# Tuning a helical minibinder against a Panacea domain protein

The binder covers a broad, largely helical surface of a Panacea domain-containing protein from Flavobacteriaceae. This surface mixes aromatic and aliphatic side chains with charged ones, and extends onto neighbouring loops and strands.

Target sequence: MENLNNIILFLFKNYPNPLELSKARLVKMVYLADWKSAITYGNQLTNIKWFYNHYGPYVNEIIESIRSDENFELEWISNSNGEPKELIKLKNNKANYNLEKKTKEILKFVIDATYPLYWSDFINLVYSTYPIKKSTKYSNLDLIELGKEYKALHTTTAISNADLDT

Starting binder, 76 residues: MLKVTKEEYDNMTPEEQQEYDDKLEELKDKRRGYKVEDDAEEYGEILDDVFDNLELSSEEQLEKLRKLYEERRKKQ

Structure prediction before any mutation:
């Protein structure tokens, strides 16, 4: 189990253009990281209890962690069309994280998989994951149990593919 | 339109703030001329079993995703 603040710090220090790492993207990226950990290692990186709301996996914890972290600030800015938003800014680029190697590998993979995507493709990637496909909206997402289900189906499918021929 | 004061935003629930933030992301795509499809879940099925696929190496998963994104952008 990793410290959520260290995960967020890693993401902001390693994202190619961190000013493009919006609140909306950040929440979904942490979900993808927890899901990848669940199917790879059987555990989440965080202790977050994910919830499937109208806009996909959701938690308030991530943004609240940023509000309480001295390394970050939330700045109220407007884009070139006058539309305002809260921008997450890393104040201290020299702040360090202490993360396991396997955690850093998962986070790097999530960054690499998502940073080039326009929003619609990013959200489609999130919707393509097993927990979102198999769960009903407005329910809790037990990623550990869903990961066990996914792996059992995937292992059975691999064996069955050898048997499914003629 | 998506235009609120800081006070109005701060008085939103976390879910309302999430909705605002997500809609702003959708608007960015619209302004790029990248249409949001009404069948977003169907596109999720096209991506099915790429992110989750444990039989692929991370490099193979990233290459598949890159190819899908490039193909989609050419269609826009």
């Amino acid at each position: 189990m990793e410290n959520l603040n260290n995960i967020i710090l890693f993401l902001f220090k390693n994202y190619p253009n961190p000013l493009e790492l919006s609140k909306a993207r950040l929440v979904k990226m942490v979900y993808l990281a927890d899901w990848k950990s669940a199917i790879t290692y059987g555990n989440q990186l965080t202790n977050i209890k994910w919830f499937y709301n109208h806009y996909g996996p959701y938690v308030n914890e991530i943004i609240e962690s940023i509000r309480s972290d001295e390394n970050f600030e939330l700045e109220w800015i407007s884009n070139s069309n006058g539309e305002p938003k809260e921008l997450i800014k890393l104040k201290n680029n020299k702040a360090n994280y202490n993360l396991e190697k396997k955690t850093k590998e998962i986070l790097k993979f999530v960054i690499d998989a998502t940073y080039p995507l326009y929003w619609s493709d990013f959200i489609n990637l999130v919707y393509s994951t097993y927990p979102i496909k198999k769960s009903t909206k407005y329910s809790n997402l037990d990623l550990i149990e869903l990961g066990k289900e996914y792996k059992a189906l995937h292992t059975t499918t691999a064996i069955s593919n050898a048997d499914l021929d003629t | 339109m998506l235009k609120v004061t800081k006070e109005e935003y701060d008085n939103m629930t976390p879910e309302e703030q999430q909705e605002y933030d997500d809609k702003l992301e959708e608007l960015k795509d619209k302004r790029r001329g990248y249409k949001v499809e009404d069948d977003a879940e169907e596109y999720g099925e096209i991506l099915d079993d790429v992110f989750d696929n444990l039989e692929l190496s991370s490099e193979e998963q990233l290459e598949k995703l890159r190819k899908l994104y490039e193909e989609r952008r050419k269609k826009q």

Nobody has measured binding here; every structure and outcome comes from a prediction model. Each candidate carries one or more swaps in the binder and is compared with the parent, the best design so far.

1. The binder's Lys6, in helix 1, rests on target Trp76. Should Lys6His go into the affinity-maturation round? It is optional; predicted binding seems unaffected, and the parent stays. Histidine meets the same ring, which apparently accepts either neighbour.

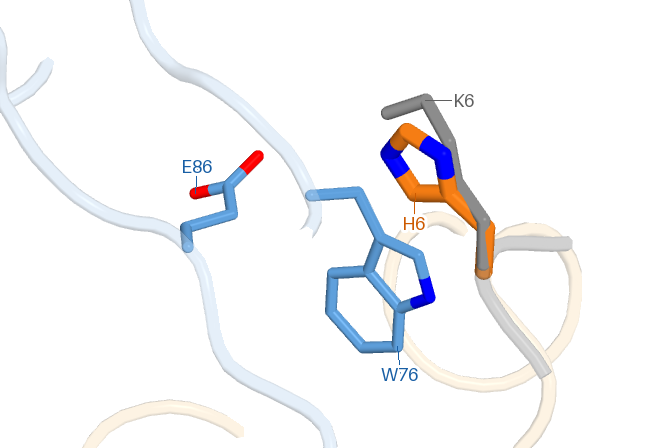
Lys6His near target Trp76 and Glu86, with the old side chain gray, the new one orange and target residues blue. The close-ups each come from a single predicted structure, whose polar contacts are dashed; some don't hold up in repeat predictions, and the text doesn't count them.

2. In helix 2, binder Arg31 pairs with target Glu83 and Arg32 lies against target Tyr118. Binder Glu55, in a loop, hydrogen-bonds to target His154, and Arg73, in helix 4, to the backbone of target Pro116. Are Arg31Lys, Arg32Glu, Glu55Leu and Arg73Ala likely to reinforce the interaction? No, they likely undermine it. Lys31 and Glu32 keep their partners, while Leu55 and Ala73 let go. The lost hydrogen bonds may matter, though no swap is isolated.

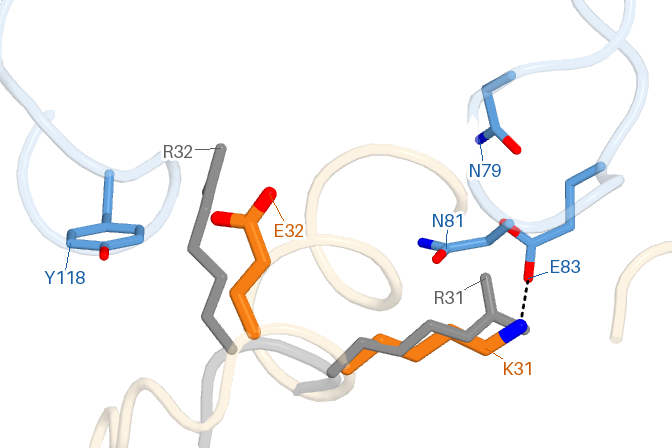
Arg31Lys and Arg32Glu with target Asn79, Asn81, Glu83 and Tyr118.

3. Binder Leu24 and Arg31 both meet target Glu83. In helix 3, Phe51 nestles among target Leu32, Trp35, Lys36, Phe109 and Leu125, and Asp52 hydrogen-bonds to target Trp35, Tyr130 and Tyr150. What is the expected outcome of Leu24Ile, Arg31Tyr, Phe51Met and Asp52Glu? Probably much diminished binding. The binder shifts, the Glu83 salt bridge disappears, Met51 misses much of the hydrophobic patch, and Glu52 loses the hydrogen bonds. Any of these could contribute.

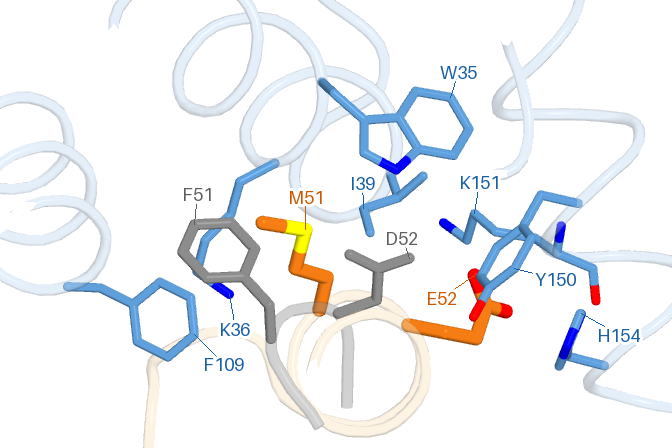
Phe51Met and Asp52Glu near target Trp35, Phe109 and Tyr150, with the old binder laid onto the new pose.

4. The binder's Phe51 sits in that patch around target Leu32 and Phe109. How does Phe51Tyr alone affect the bound state? It is essentially unaltered in the model, so phenylalanine stays. Tyrosine keeps the packing and adds a hydrogen bond to the target's Leu32 backbone, perhaps just repaying the cost of burying a hydroxyl.

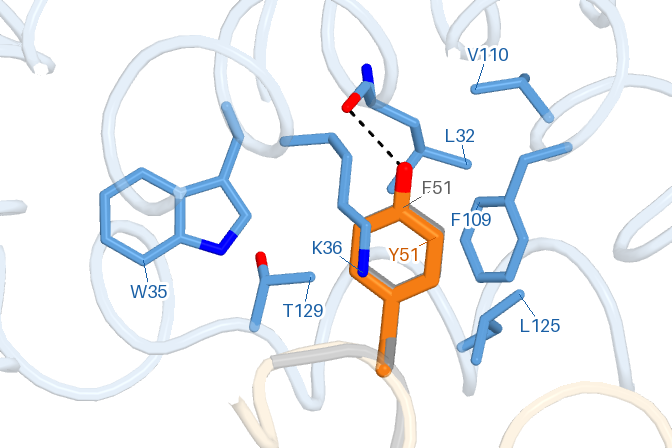
Phe51Tyr among target Leu32, Trp35, Lys36, Phe109 and Leu125.

5. Binder Glu15, early in helix 2, leans on target Tyr58. Is Glu15Asp harmful or helpful to the complex? Neither; it is predicted to be roughly neutral and is set aside. The shorter acid trades that contact for a hydrogen bond to target Asn53, apparently an even exchange.

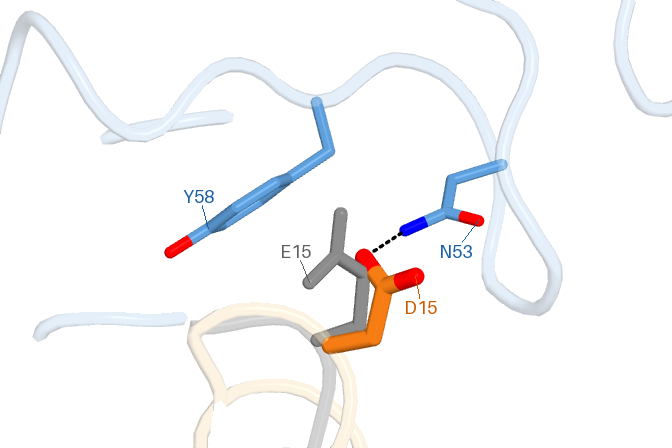
Glu15Asp with target Asn53 and Tyr58.

6. Binder Gly44, in helix 3, only grazes target Ser128. Does Gly44Asn belong in the next round? It is optional, with computed binding about the same, and glycine remains. Asparagine finds no lasting partner, and nearby gains and losses seem to cancel.

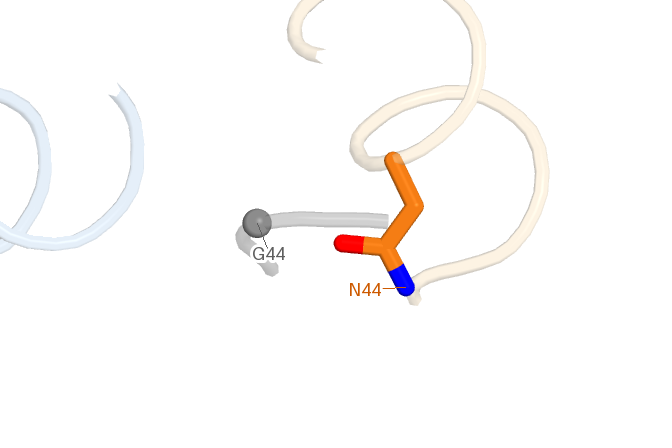
Gly44Asn, with the old binder laid onto the new pose and no target residue near enough to draw.

7. Binder Gln18 hydrogen-bonds to target Asn53, Glu25 to target Ser22, and loop residue Tyr34 to target Asp121, while Glu26 touches target Trp119. Are Gln18Leu, Glu25Arg, Glu26Lys and Tyr34Asp likely to strengthen the interaction? No, it is likely weakened. Leu18 packs against target Tyr55 and Tyr58, but those hydrogen bonds vanish, and Lys26 and Asp34 lose contact. The cost may be shared.

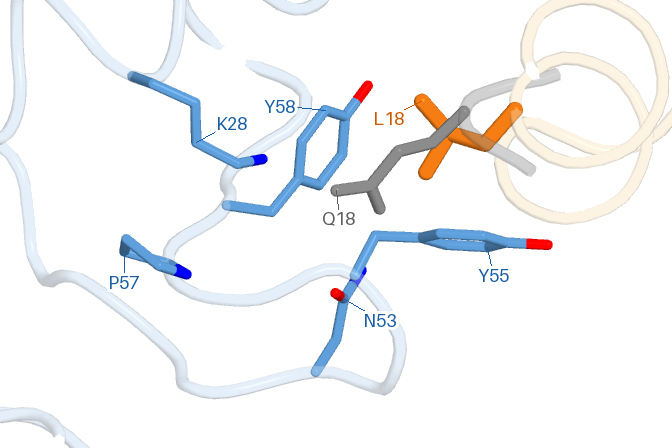
Gln18Leu with target Asn53, Tyr55 and Tyr58.

8. The binder's Asp48, in helix 3, forms a salt bridge with target Lys133. What should we expect from Asp48Ser? Probably improved binding, and this candidate becomes the parent. Serine lies against target Ser128 and hydrogen-bonds to its backbone, while distant binder Glu15 gains hydrogen bonds to target His54 and Tyr138. A small hydroxyl group may let the binder settle better than the charge pair does.

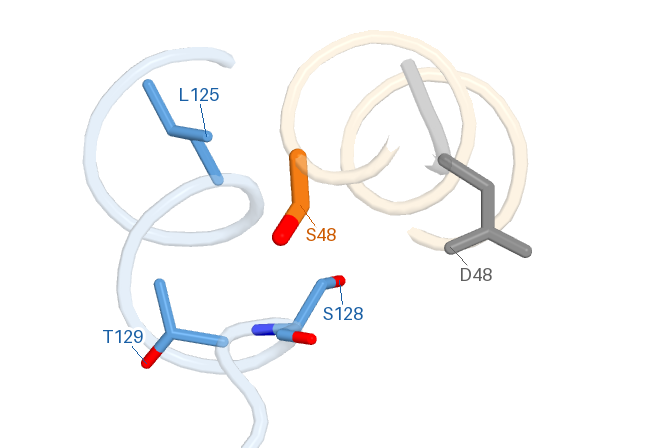
Asp48Ser near target Leu125, Ser128 and Thr129, with the old binder laid onto the new pose.

9. Binder Asp29, late in helix 2, hydrogen-bonds to target Trp119 and Ser120. What does Asp29Ser do to the bound state? The model leaves it about as stable, so aspartate stays. Serine releases Ser120 but keeps the Trp119 backbone bond and packing against target Tyr118, which may suffice.

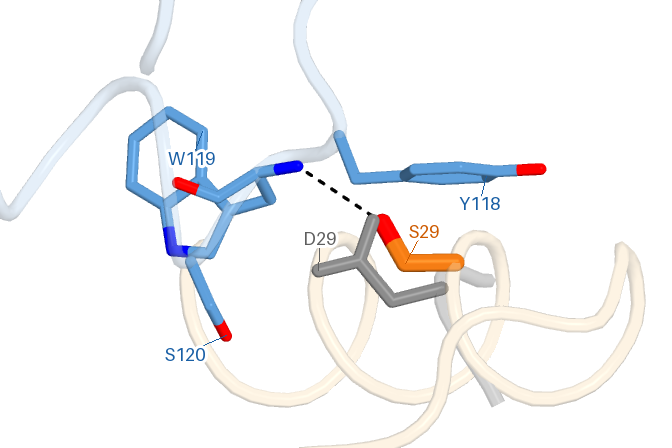
Asp29Ser with target Tyr118, Trp119 and Ser120.

10. Binder Glu25 hydrogen-bonds to target Ser22 and rests on target Trp119. Does Glu25Lys help or harm the complex? It is predicted to harm it. Lysine still touches Trp119, but loses the hydrogen bond and brings positive charge near the target's Arg25. Repulsion is a plausible cause, and would also fit the arginine in candidate 7.

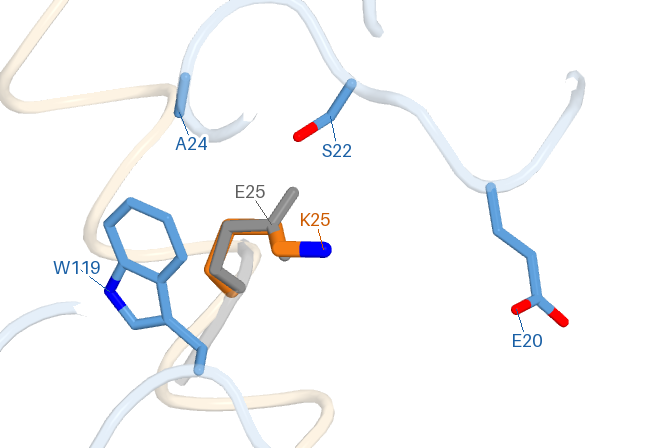
Glu25Lys with target Glu20, Ser22, Ala24 and Trp119.

11. In the current parent, binder Asp22 touches target Trp119, Asp52 hydrogen-bonds to target Trp35 and Tyr150, and loop residues Glu37 and Glu55 have no stable partner. Should Asp22Phe, Glu37Leu, Asp52Ser and Glu55Asp go forward? Yes; they seem to boost predicted binding, and all enter the new parent. Phe22 reaches target Ala24, Lys28, Tyr55, Trp119 and Ile123, Ser52 preserves both hydrogen bonds, and Leu37 and Asp55 stay free. Burying a ring on that greasy surface is an attractive explanation, but Phe22 is never tested alone.

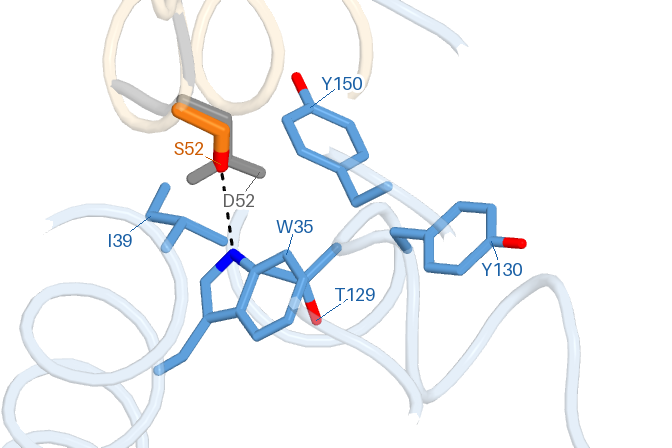
Asp52Ser with target Trp35, Ile39, Thr129, Tyr130 and Tyr150.

12. Binder Pro14 touches target Tyr58, Glu15 hydrogen-bonds to target His54 and Tyr138, and both Phe51 and helix 4's Ser58 meet target Phe109. Are Pro14Ala, Glu15Ala, Phe51Arg and Ser58Asn likely to reinforce the interaction? No, they likely undermine it severely. Asn58 keeps its contact, but Ala14 hardly reaches the target, and Ala15 and Arg51 disengage. A charge is poorly suited to the hydrophobic patch, though the alanines may share the blame.

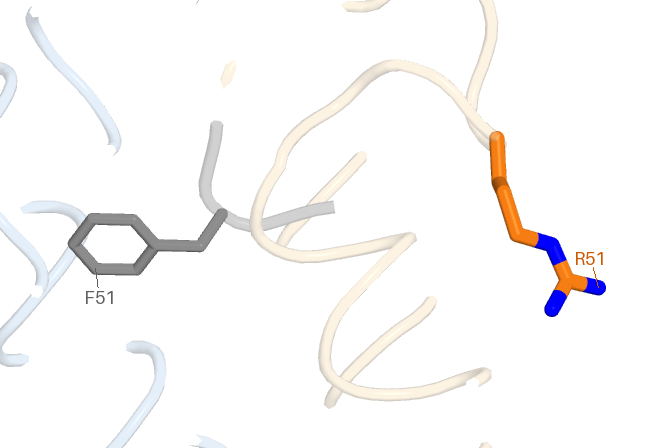
Phe51Arg, with the old binder laid onto the new pose and no target residue near enough to draw.

13. Binder Val4 touches target Trp76, Pro14 meets target Tyr58, Phe51 fills its patch, and loop residue Leu54 lies against target Ile39, Tyr150 and Lys151. What is the expected result of Val4Ile, Pro14Met, Phe51Leu and Leu54Phe? Probably unchanged binding, so the parent stands. Ile4 keeps its contact, Met14 adds target Asn60, and Phe54 trades Ile39 for target His154. Leu51 touches only target Phe109 and Leu125; either that is enough or the other swaps compensate.

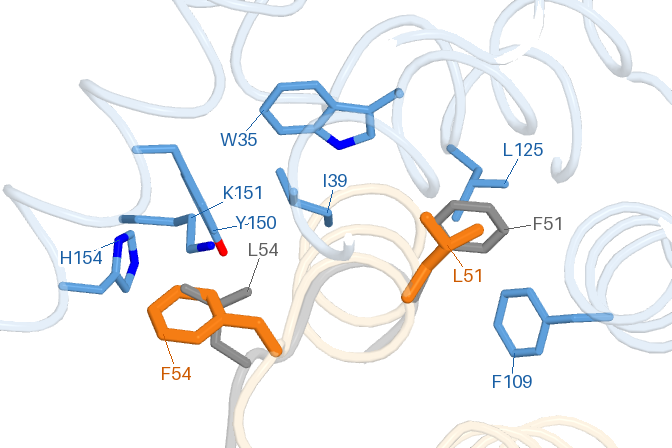
Phe51Leu and Leu54Phe near target Ile39, Phe109, Leu125, Tyr150 and His154.

14. Binder Glu26, in helix 2, now just brushes target Trp119. How would Glu26Ser affect the bound state? It is computed to be much the same, and the swap is left out. Serine is equally peripheral, suggesting that this side chain contributes little.

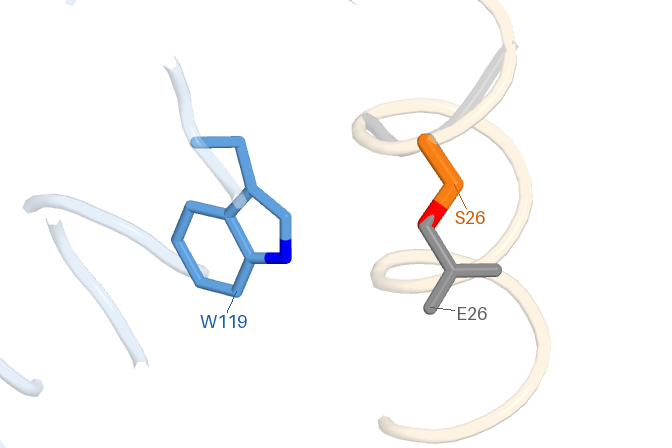
Glu26Ser beside target Trp119.

15. The binder's Leu47, in helix 3, packs against target Leu117 and Leu125. Is Leu47Tyr harmful or helpful? Harmful, the model predicts. Tyrosine keeps both leucines and reaches target Asp121, but binder Tyr43 loses Asp121, and Ser52 loses its backbone bond to target Tyr150. The larger ring may push helix 3 out of its preferred seat.

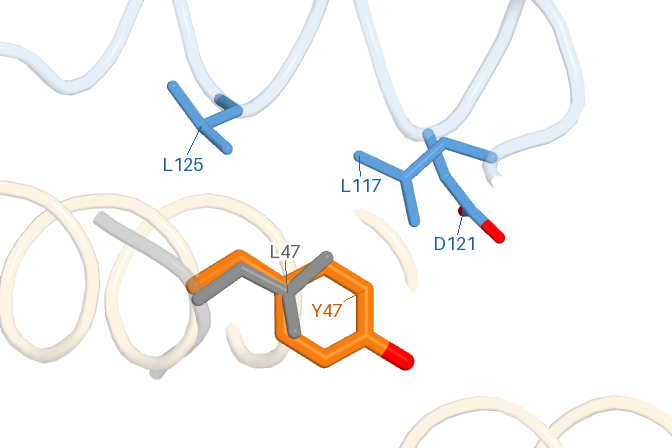
Leu47Tyr with target Leu117, Asp121 and Leu125.

16. Binder Ser58 sits against target Phe109. Should Ser58Tyr join the next round? It is optional; modelled binding barely moves, and serine is kept. The ring additionally reaches target Lys36 and Glu105, and the contacts do not explain why this brings no gain.

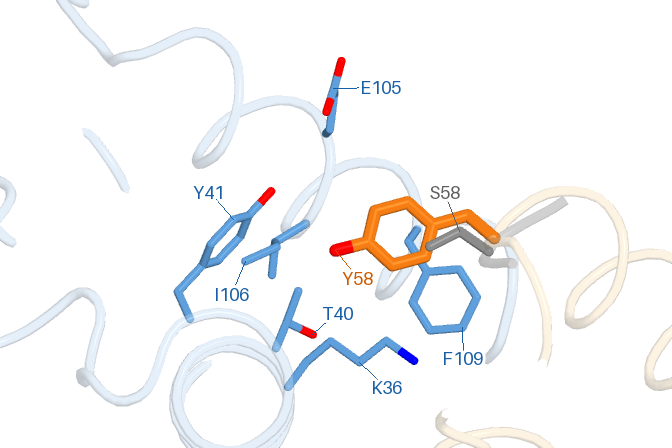
Ser58Tyr with target Lys36, Glu105 and Phe109.

17. Binder Leu24, in helix 2, lies against target Glu83 and Lys85. Is Leu24Val likely to reinforce the interaction? No, it likely leaves things as they are, and the parent stays. Valine touches only Lys85, so this position's contact with Glu83 looks dispensable.

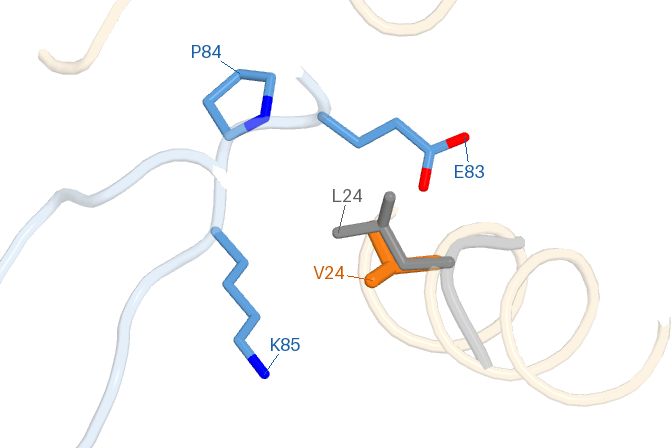
Leu24Val with target Glu83, Pro84 and Lys85.

The best design is candidate 11, which carries Asp48Ser along with Asp22Phe, Glu37Leu, Asp52Ser and Glu55Asp. Its interface is confidently modelled, and it is predicted to bind far better than the starting binder.

Final binder: MLKVTKEEYDNMTPEEQQEYDFKLEELKDKRRGYKVLDDAEEYGEILSDVFSNLDLSSEEQLEKLRKLYEERRKKQ

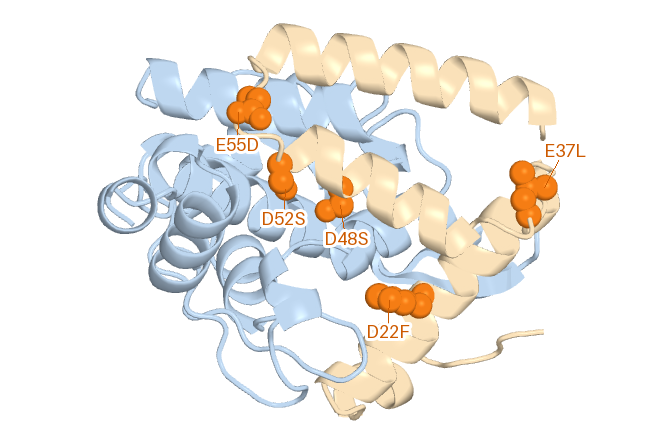
The final complex, with the target pale blue, the binder pale orange and side chains that differ from the start as orange spheres.

So what does this target want? The predictions favor hydrophobic anchors on helices 2 and 3. Binder position 51 suits phenylalanine or tyrosine against target Leu32 and Phe109, with leucine tolerated in one combination. Position 47 prefers leucine to tyrosine. Phenylalanine at 22, against target Tyr55 and Trp119, looks valuable, although its evidence comes from a group of swaps.

Around these anchors, the predictions favor compact polar residues: serine at binder position 48 for the target backbone near Ser128, and serine or aspartate at 52 for target Trp35 and Tyr150. They also favor keeping the binder's Glu25, while positions 6, 24, 26, 29, 44 and 58 each accept a substitution with little effect. Avoid positive charge at 25 and a bulky ring at 47, and be wary of arginine or methionine at 51 and glutamate at 52, which appear only in combinations predicted to bind far more weakly.